Recognition of an HPr family phosphocarrier protein by a helical minibinder

The site on this HPr family phosphocarrier protein from Polycladospora coralii posed a problem of mixed chemistry. A binder had to cover aliphatic and aromatic side chains on several helices while accommodating the charged and polar groups among them. All structures and binding effects described here were computed, and none was measured.

Target sequence: MFIEYPLTLPQGYTRNQILNIAKSATSFPYEIYFVQNDKICNGKSFLGIVAFFLPLKAGDTLVLRFLPHTDQEEINFLKENLFSSTPQSELDHFEQEGLKKTMHAWQHAEETWTPHVRLTAKSFLKS

Starting binder, 64 residues in three helices: SFMKEYQEAMKDPKKLSKVLDKLSDMYLELEKQVSEEERKELEEIFMPMFQAAMSRLEKLEKQQ

Here is the predicted structure of the unmutated complex.
């Protein structure tokens, strides 16, 4: 039986918190899921978390879901820090590191994708 | 190409939001098709693009 907590996105929620949410969840030493309606997001997927939270707004609700026997102190620590903002200096760092790596990472991907992955990617990249 | 679209979008929050939606949809679909090891490889590819775009978009929106 899962351990579940309701979660409401706080007033003042902005996209600034999404990177911290993703970092906090992926660093959590246990499995964690975010659940909204019929959507389930794997908390081990950093980018899945970003995509899950991107359309959400302050006041929206979801559920945190943990496996049985998850350490309660770890849950409490996560909940206390989940919606912390990412400092501007850290945002600047993320931007610069991302820009530095983007062209190389994408070119590498185009050289190494399997045919199925390449076909799927192309379907989304059409205008 | 998509990289050209991405680079042009970094100047315009509407275009950048649209590019983020594309990246998000593409990543979520690919994630369904791959093993955990392959998913980690996909993160290495997509992470820098998301990080740069998300950070830039937040900065551009603060200027509004």
């Amino acid at each position: 039986m899962f351990i579940e907590y309701p979660l409401t996105l706080p007033q003042g929620y902005t996209r600034n918190q999404i990177l911290n949410i993703a970092k906090s969840a992926t660093s959590f030493p246990y499995e964690i899921y975010f659940v909204q309606n019929d959507k389930i997001c794997n908390g081990k997927s950093f980018l899945g978390i970003v995509a899950f939270f991107l359309p959400l707004k302050a006041g929206d609700t979801l559920v945190l879901r943990f496996l049985p026997h998850t350490d309660q102190e770890e849950i409490n620590f996560l909940k206390e820090n989940l919606f912390s903002s990412t400092p501007q200096s850290e945002l600047d760092h993320f931007e610069q590191e991302g820009l530095k790596k983007t062209m190389h990472a994408w070119q590498h991907a185009e050289e190494t994708w399997t045919p199925h992955v390449r076909l799927t990617a192309k379907s989304f990249l059409k205008s | 190409s998509f990289m050209k679209e991405y680079q042009e979008a970094m100047k315009d929050p509407k275009k950048l939001s649209k590019v983020l939606d594309k990246l998000s949809d593409m990543y979520l679909e690919l994630e369904k098709q791959v093993s955990e090891e392959e998913r980690k490889e996909l993160e290495e590819i997509f992470m820098p693009m998301f990080q740069a775009a998300m950070s830039r978009l937040e900065k551009l929106e603060k200027q509004q």

Each candidate was made by mutating the reference, the best binder up to that point, and was compared with it. The starting binder was the first reference.

1. L20M changed a leucine in binder helix 2 that only grazed target L54. The predicted interface was poorer than that of the reference. No reliable pose emerged, and so slight an original contact did not explain the loss.

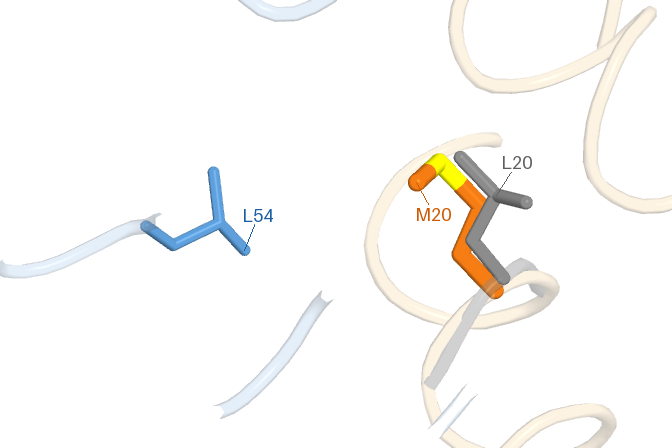
L20M near target L54, with the old side chain gray, the new one orange and target residues blue, as in all close-ups. These views use one predicted model apiece and draw its polar contacts as dashes; the description keeps to bonds found in a majority of the models.

2. D25P/E29R/M49Q/E61W replaced residues that lay against target F124 (D25), T120 and F124 (E29), and T102 and W106 (M49), along with a salt bridge to target R15 (E61). Following these mutations, predicted binding was reduced. The complex could not be modelled with confidence. A proline within a helix and the loss of an ion pair were plausible liabilities, but neither was tested alone.

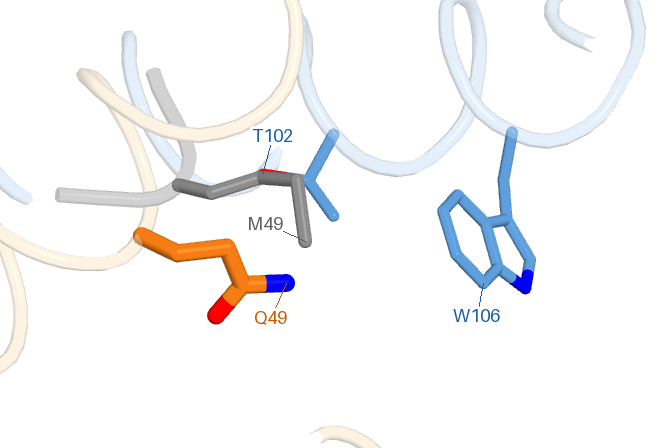
M49Q with target T102 and W106.

3. D25I/E43A/R56H/K59R altered the contact of D25 with target F124, the hydrogen bond from E43 to the backbone of target F46, and the salt bridges from R56 to target E95 and from K59 to target D92 and E95. Set against the reference, the candidate was predicted to be worse. It had no dependable pose. Histidine, being mostly neutral, may have replaced arginine poorly beside an acidic patch.

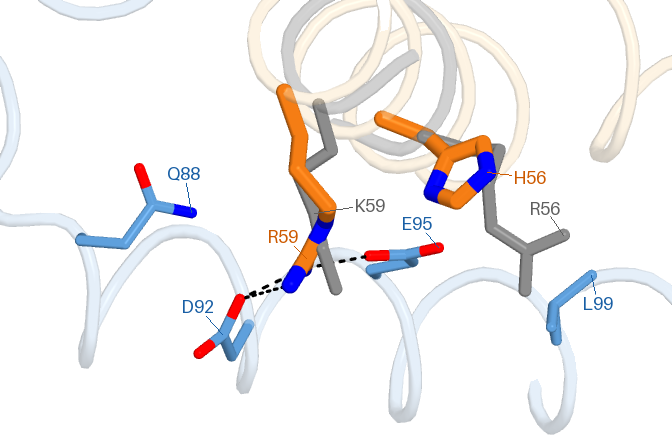
K59R and R56H with target Q88, D92, E95 and L99.

4. E43R/E44D/F50L/L57Y lay wholly in binder helix 3. E43 had bonded to the target backbone, E44 had no stable partner, F50 had rested on target L47 and V50, and L57 on target R15. Weaker binding was computed. With no trustworthy pose, the charge reversal at 43 could not be separated from the accompanying changes in size.

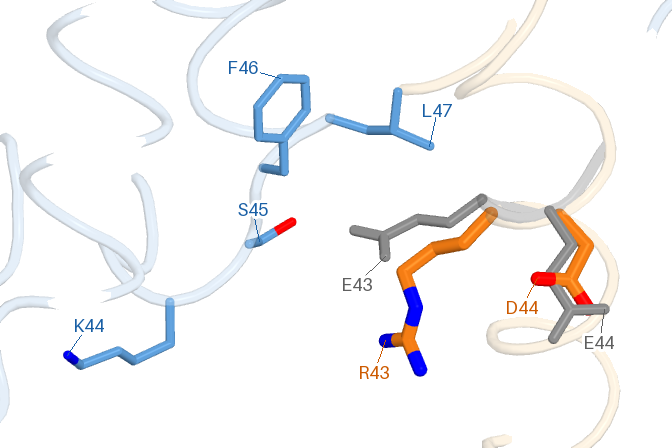
E43R and E44D with target K44, S45, F46 and L47.

5. E43L/F46Y/Q51W/E58L again replaced the backbone-bonding E43, together with binder F46, which met target L47 and W106, Q51, which met target F94, and E58, which met target N16. For this variant, the predicted strength of binding fell. Its placement was uncertain. All three candidates lacking E43 had fared poorly, which suggested, without isolating it, a role for that hydrogen bond.

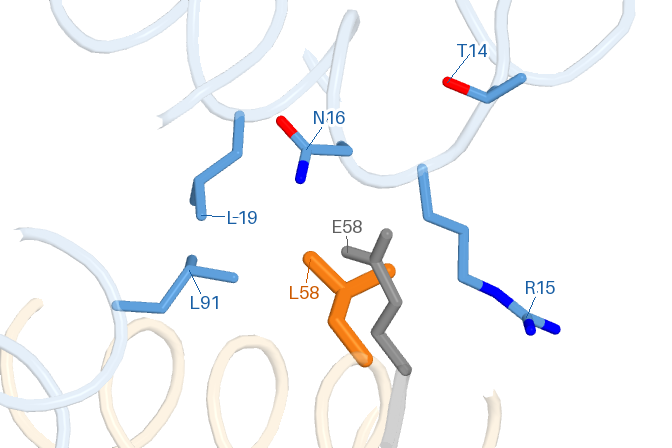
E58L with target T14, R15, N16, L19 and L91.

6. I45V shortened a helix 3 side chain that touched target A109. The predicted interface was about equal to that of the reference, which was retained. Valine reached both A109 and target W106, so either branched hydrophobe apparently sufficed.

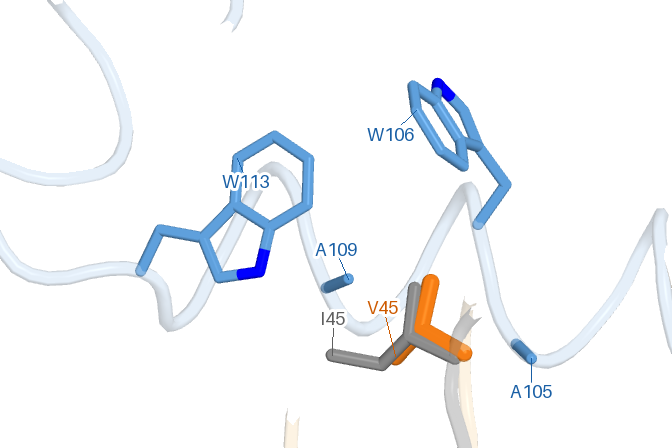
I45V with target A105, W106, A109 and W113.

7. E58Q removed the charge from the helix 3 residue that lay against target N16. Following this mutation, predicted binding was enhanced, and the candidate became the reference. Glutamine leaned on target R15, and binder M47 gained contact with target F94, although a few contacts elsewhere lapsed. A neutral amide may have been cheaper than a carboxylate to withdraw from water.

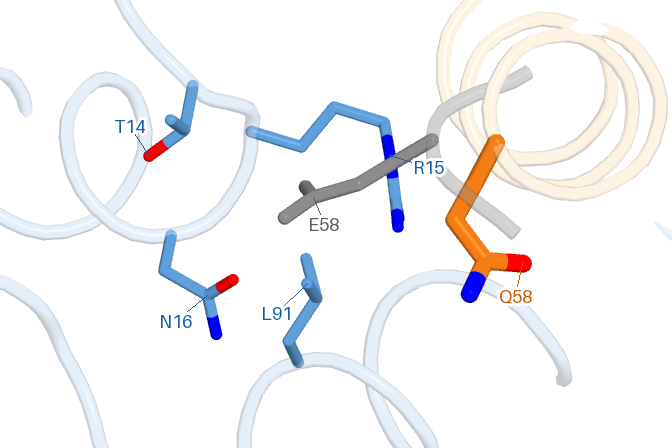
E58Q with target T14, R15, N16 and L91.

8. F50M replaced a binder ring that now covered target L47, A51 and L54. Compared with the reference, the candidate was predicted to bind less well. Of those partners, methionine kept only L47. In this background, the flexible chain probably filled the hydrophobic patch less completely.

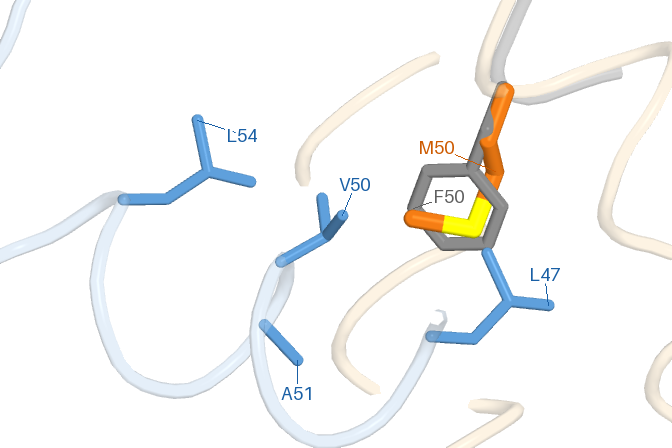
F50M with target L47, V50, A51 and L54.

9. Q33K put a positive charge in binder helix 2 where glutamine had hydrogen-bonded to target T120. The computation gave weaker binding. The binder shifted, lysine settled against target F124, and binder M26 lost target A121. The hydrogen bond may have helped to hold this helix in register.

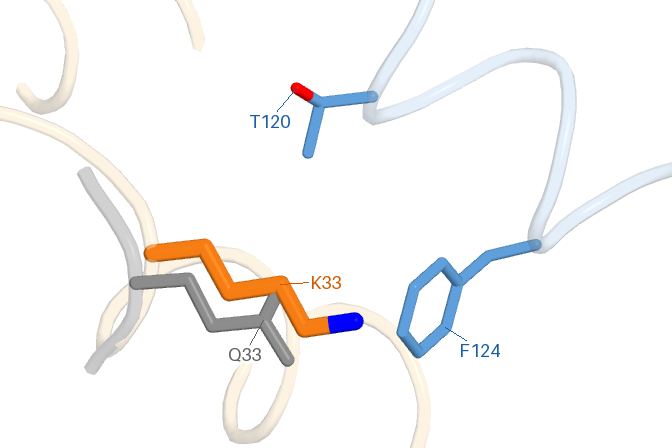
Q33K with target T120 and F124, the old binder laid onto the new pose.

10. S17K lengthened a helix 2 residue that had no lasting contact with the target. For this variant, predicted binding weakened. Lysine found no partner either. Distant contacts were both gained and lost, and they offered no clear cause.

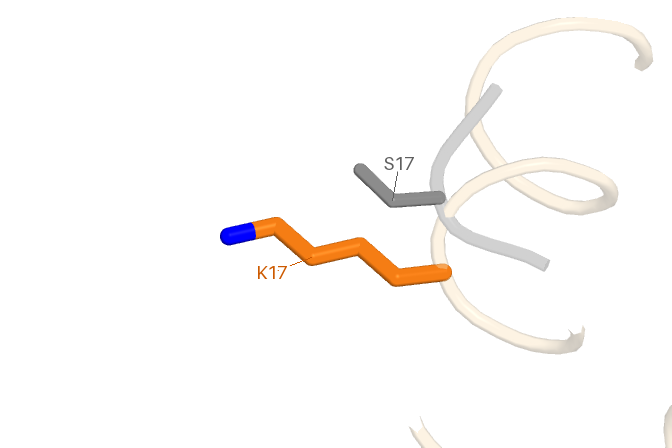
S17K, with no target residue close enough to be drawn.

11. Q33M offered a nonpolar substitute for the glutamine bonded to target T120. The modelled interface was inferior to that of the reference. Methionine lay against target H116, V117 and T120 but formed no hydrogen bond. Since lysine had also lost that bond, the amide's polar interaction seemed to matter more than added packing.

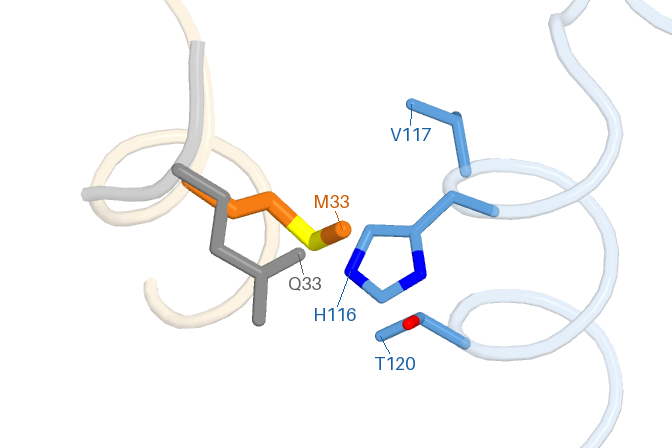
Q33M with target H116, V117 and T120.

12. E44T changed a helix 3 glutamate that only brushed target A105. After this mutation, predicted binding declined. Threonine remained just as peripheral, while binder Q51 lost its hydrogen bonds to the target backbone. The effect was presumably indirect, perhaps reflecting threonine's lower helix propensity.

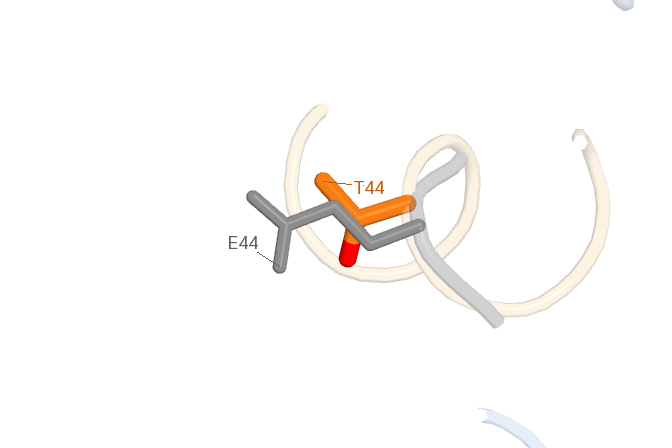
E44T, with no target residue close enough to be drawn.

13. F2M/Y6F/Q7Y/Y27E spanned binder helices 1 and 2. F2 had rested on target W106 and L125, Y6 on T102, and Y27 on L47 and G48, while Q7 had skimmed M103. Against the reference, the prediction was far worse. The replacements at 2, 6 and 27 kept their partners, but the pose moved and binder M26 lost target A121 and L125. A carboxylate on the nonpolar surface around target L47 was a likely burden, though its share was unknown.

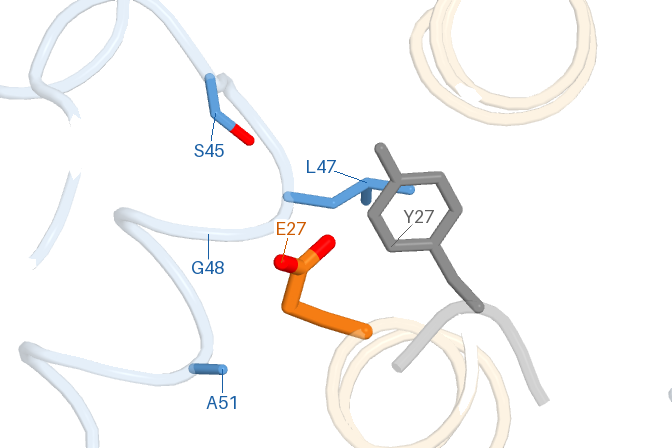
Y27E with target S45, L47, G48 and A51, the old binder laid onto the new pose.

14. R39Q neutralized a helix 3 arginine in marginal contact with target S45. Much weaker binding was computed. No credible pose remained, a result that this contact could not explain. The arginine may instead have supported the binder's own fold.

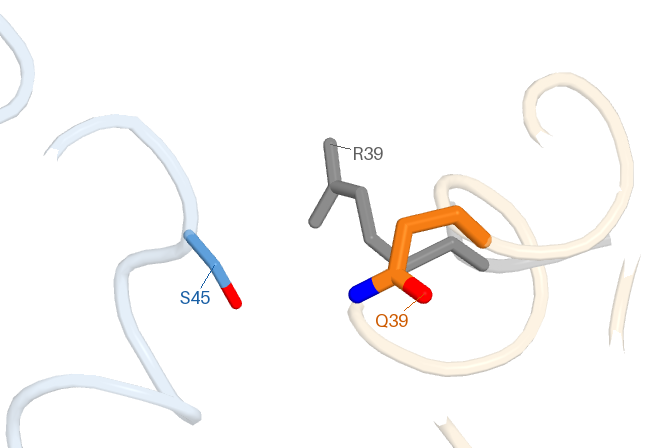
R39Q with target S45.

15. D21T/F50M/Q51M/Q58E combined a new residue at 21, which had no steady target partner, with three changes in helix 3. F50 had covered target L47, A51 and L54, Q51 had touched and hydrogen-bonded to target F94 and G98, and Q58 had leaned on target R15. For this variant, the predicted strength of binding grew, and it became the reference. T21 made no stable contact, M50 met target L47 and A51, M51 met L19 and F94, and E58 formed a salt bridge with R15. Methionine at 51 plausibly suited its hydrophobic neighbours, but no mutation could be credited alone. Methionine at 50 and glutamate at 58 had each been the poorer choice in single comparisons, so they were either outweighed or better suited to the new background.

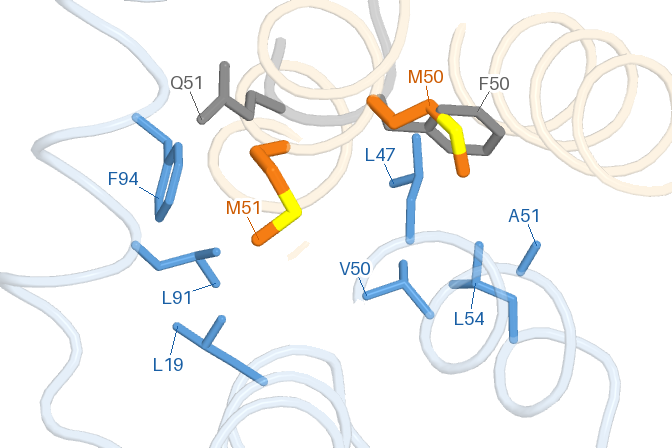
Q51M and F50M with target L19, L47, V50, A51, L54, L91 and F94.

16. E58N replaced the restored glutamate, which touched target L91 and paired with target R15. The predicted interface was better than that of the reference, and the mutation was kept. Asparagine hydrogen-bonded to target R15, N16 and Q88. An amide both donates and accepts hydrogen bonds, which probably suited this polar cluster better than a salt bridge did and agreed with the earlier preference for glutamine.

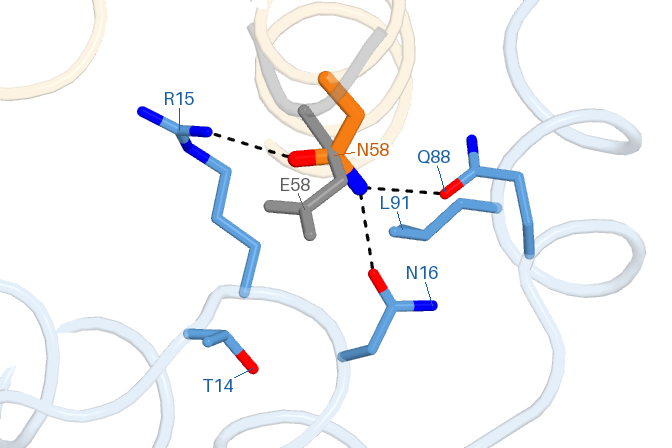
E58N with target T14, R15, N16, Q88 and L91.

Candidate 16 was the best overall. It carried D21T/F50M/Q51M/E58N relative to the starting binder and was predicted to bind far better, with a confidently modelled interface.

Final binder: SFMKEYQEAMKDPKKLSKVLTKLSDMYLELEKQVSEEERKELEEIFMPMMMAAMSRLNKLEKQQ

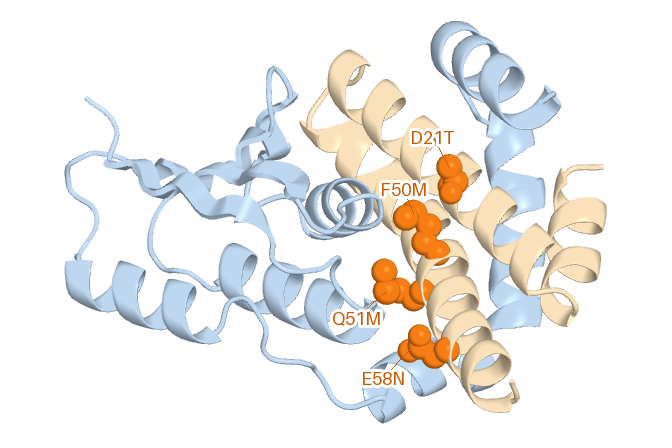
The final complex, with the target pale blue, the binder pale orange and side chains that differ from the start as orange spheres.

The predictions favored a broad hydrophobic face with specific polar partners around it. Binder F2, M26, F46 and M49 gathered on target W106, binder Y27, M47 and M50 covered target L47, and binder M51 met target V50, L91 and F94. Position 45 accepted isoleucine or valine, whereas methionine at 50 was favored only in a combination that included M51 and T21.

The clearest polar preferences were a neutral amide at binder position 58, beside target R15, N16 and Q88, and glutamine at 33, bonded to target T120. The best model also kept binder E43 on the target backbone, R56 and K59 against the acidic patch of target D92 and E95, and E61 against target R15, although none of these was tested singly. The predictions argued against lysine or methionine at 33 and, less directly, against a charge at 27 or the removal of E43. They also discouraged treating peripheral residues as free to vary, since single mutations at binder S17, L20, E44 and especially R39 all weakened predicted binding.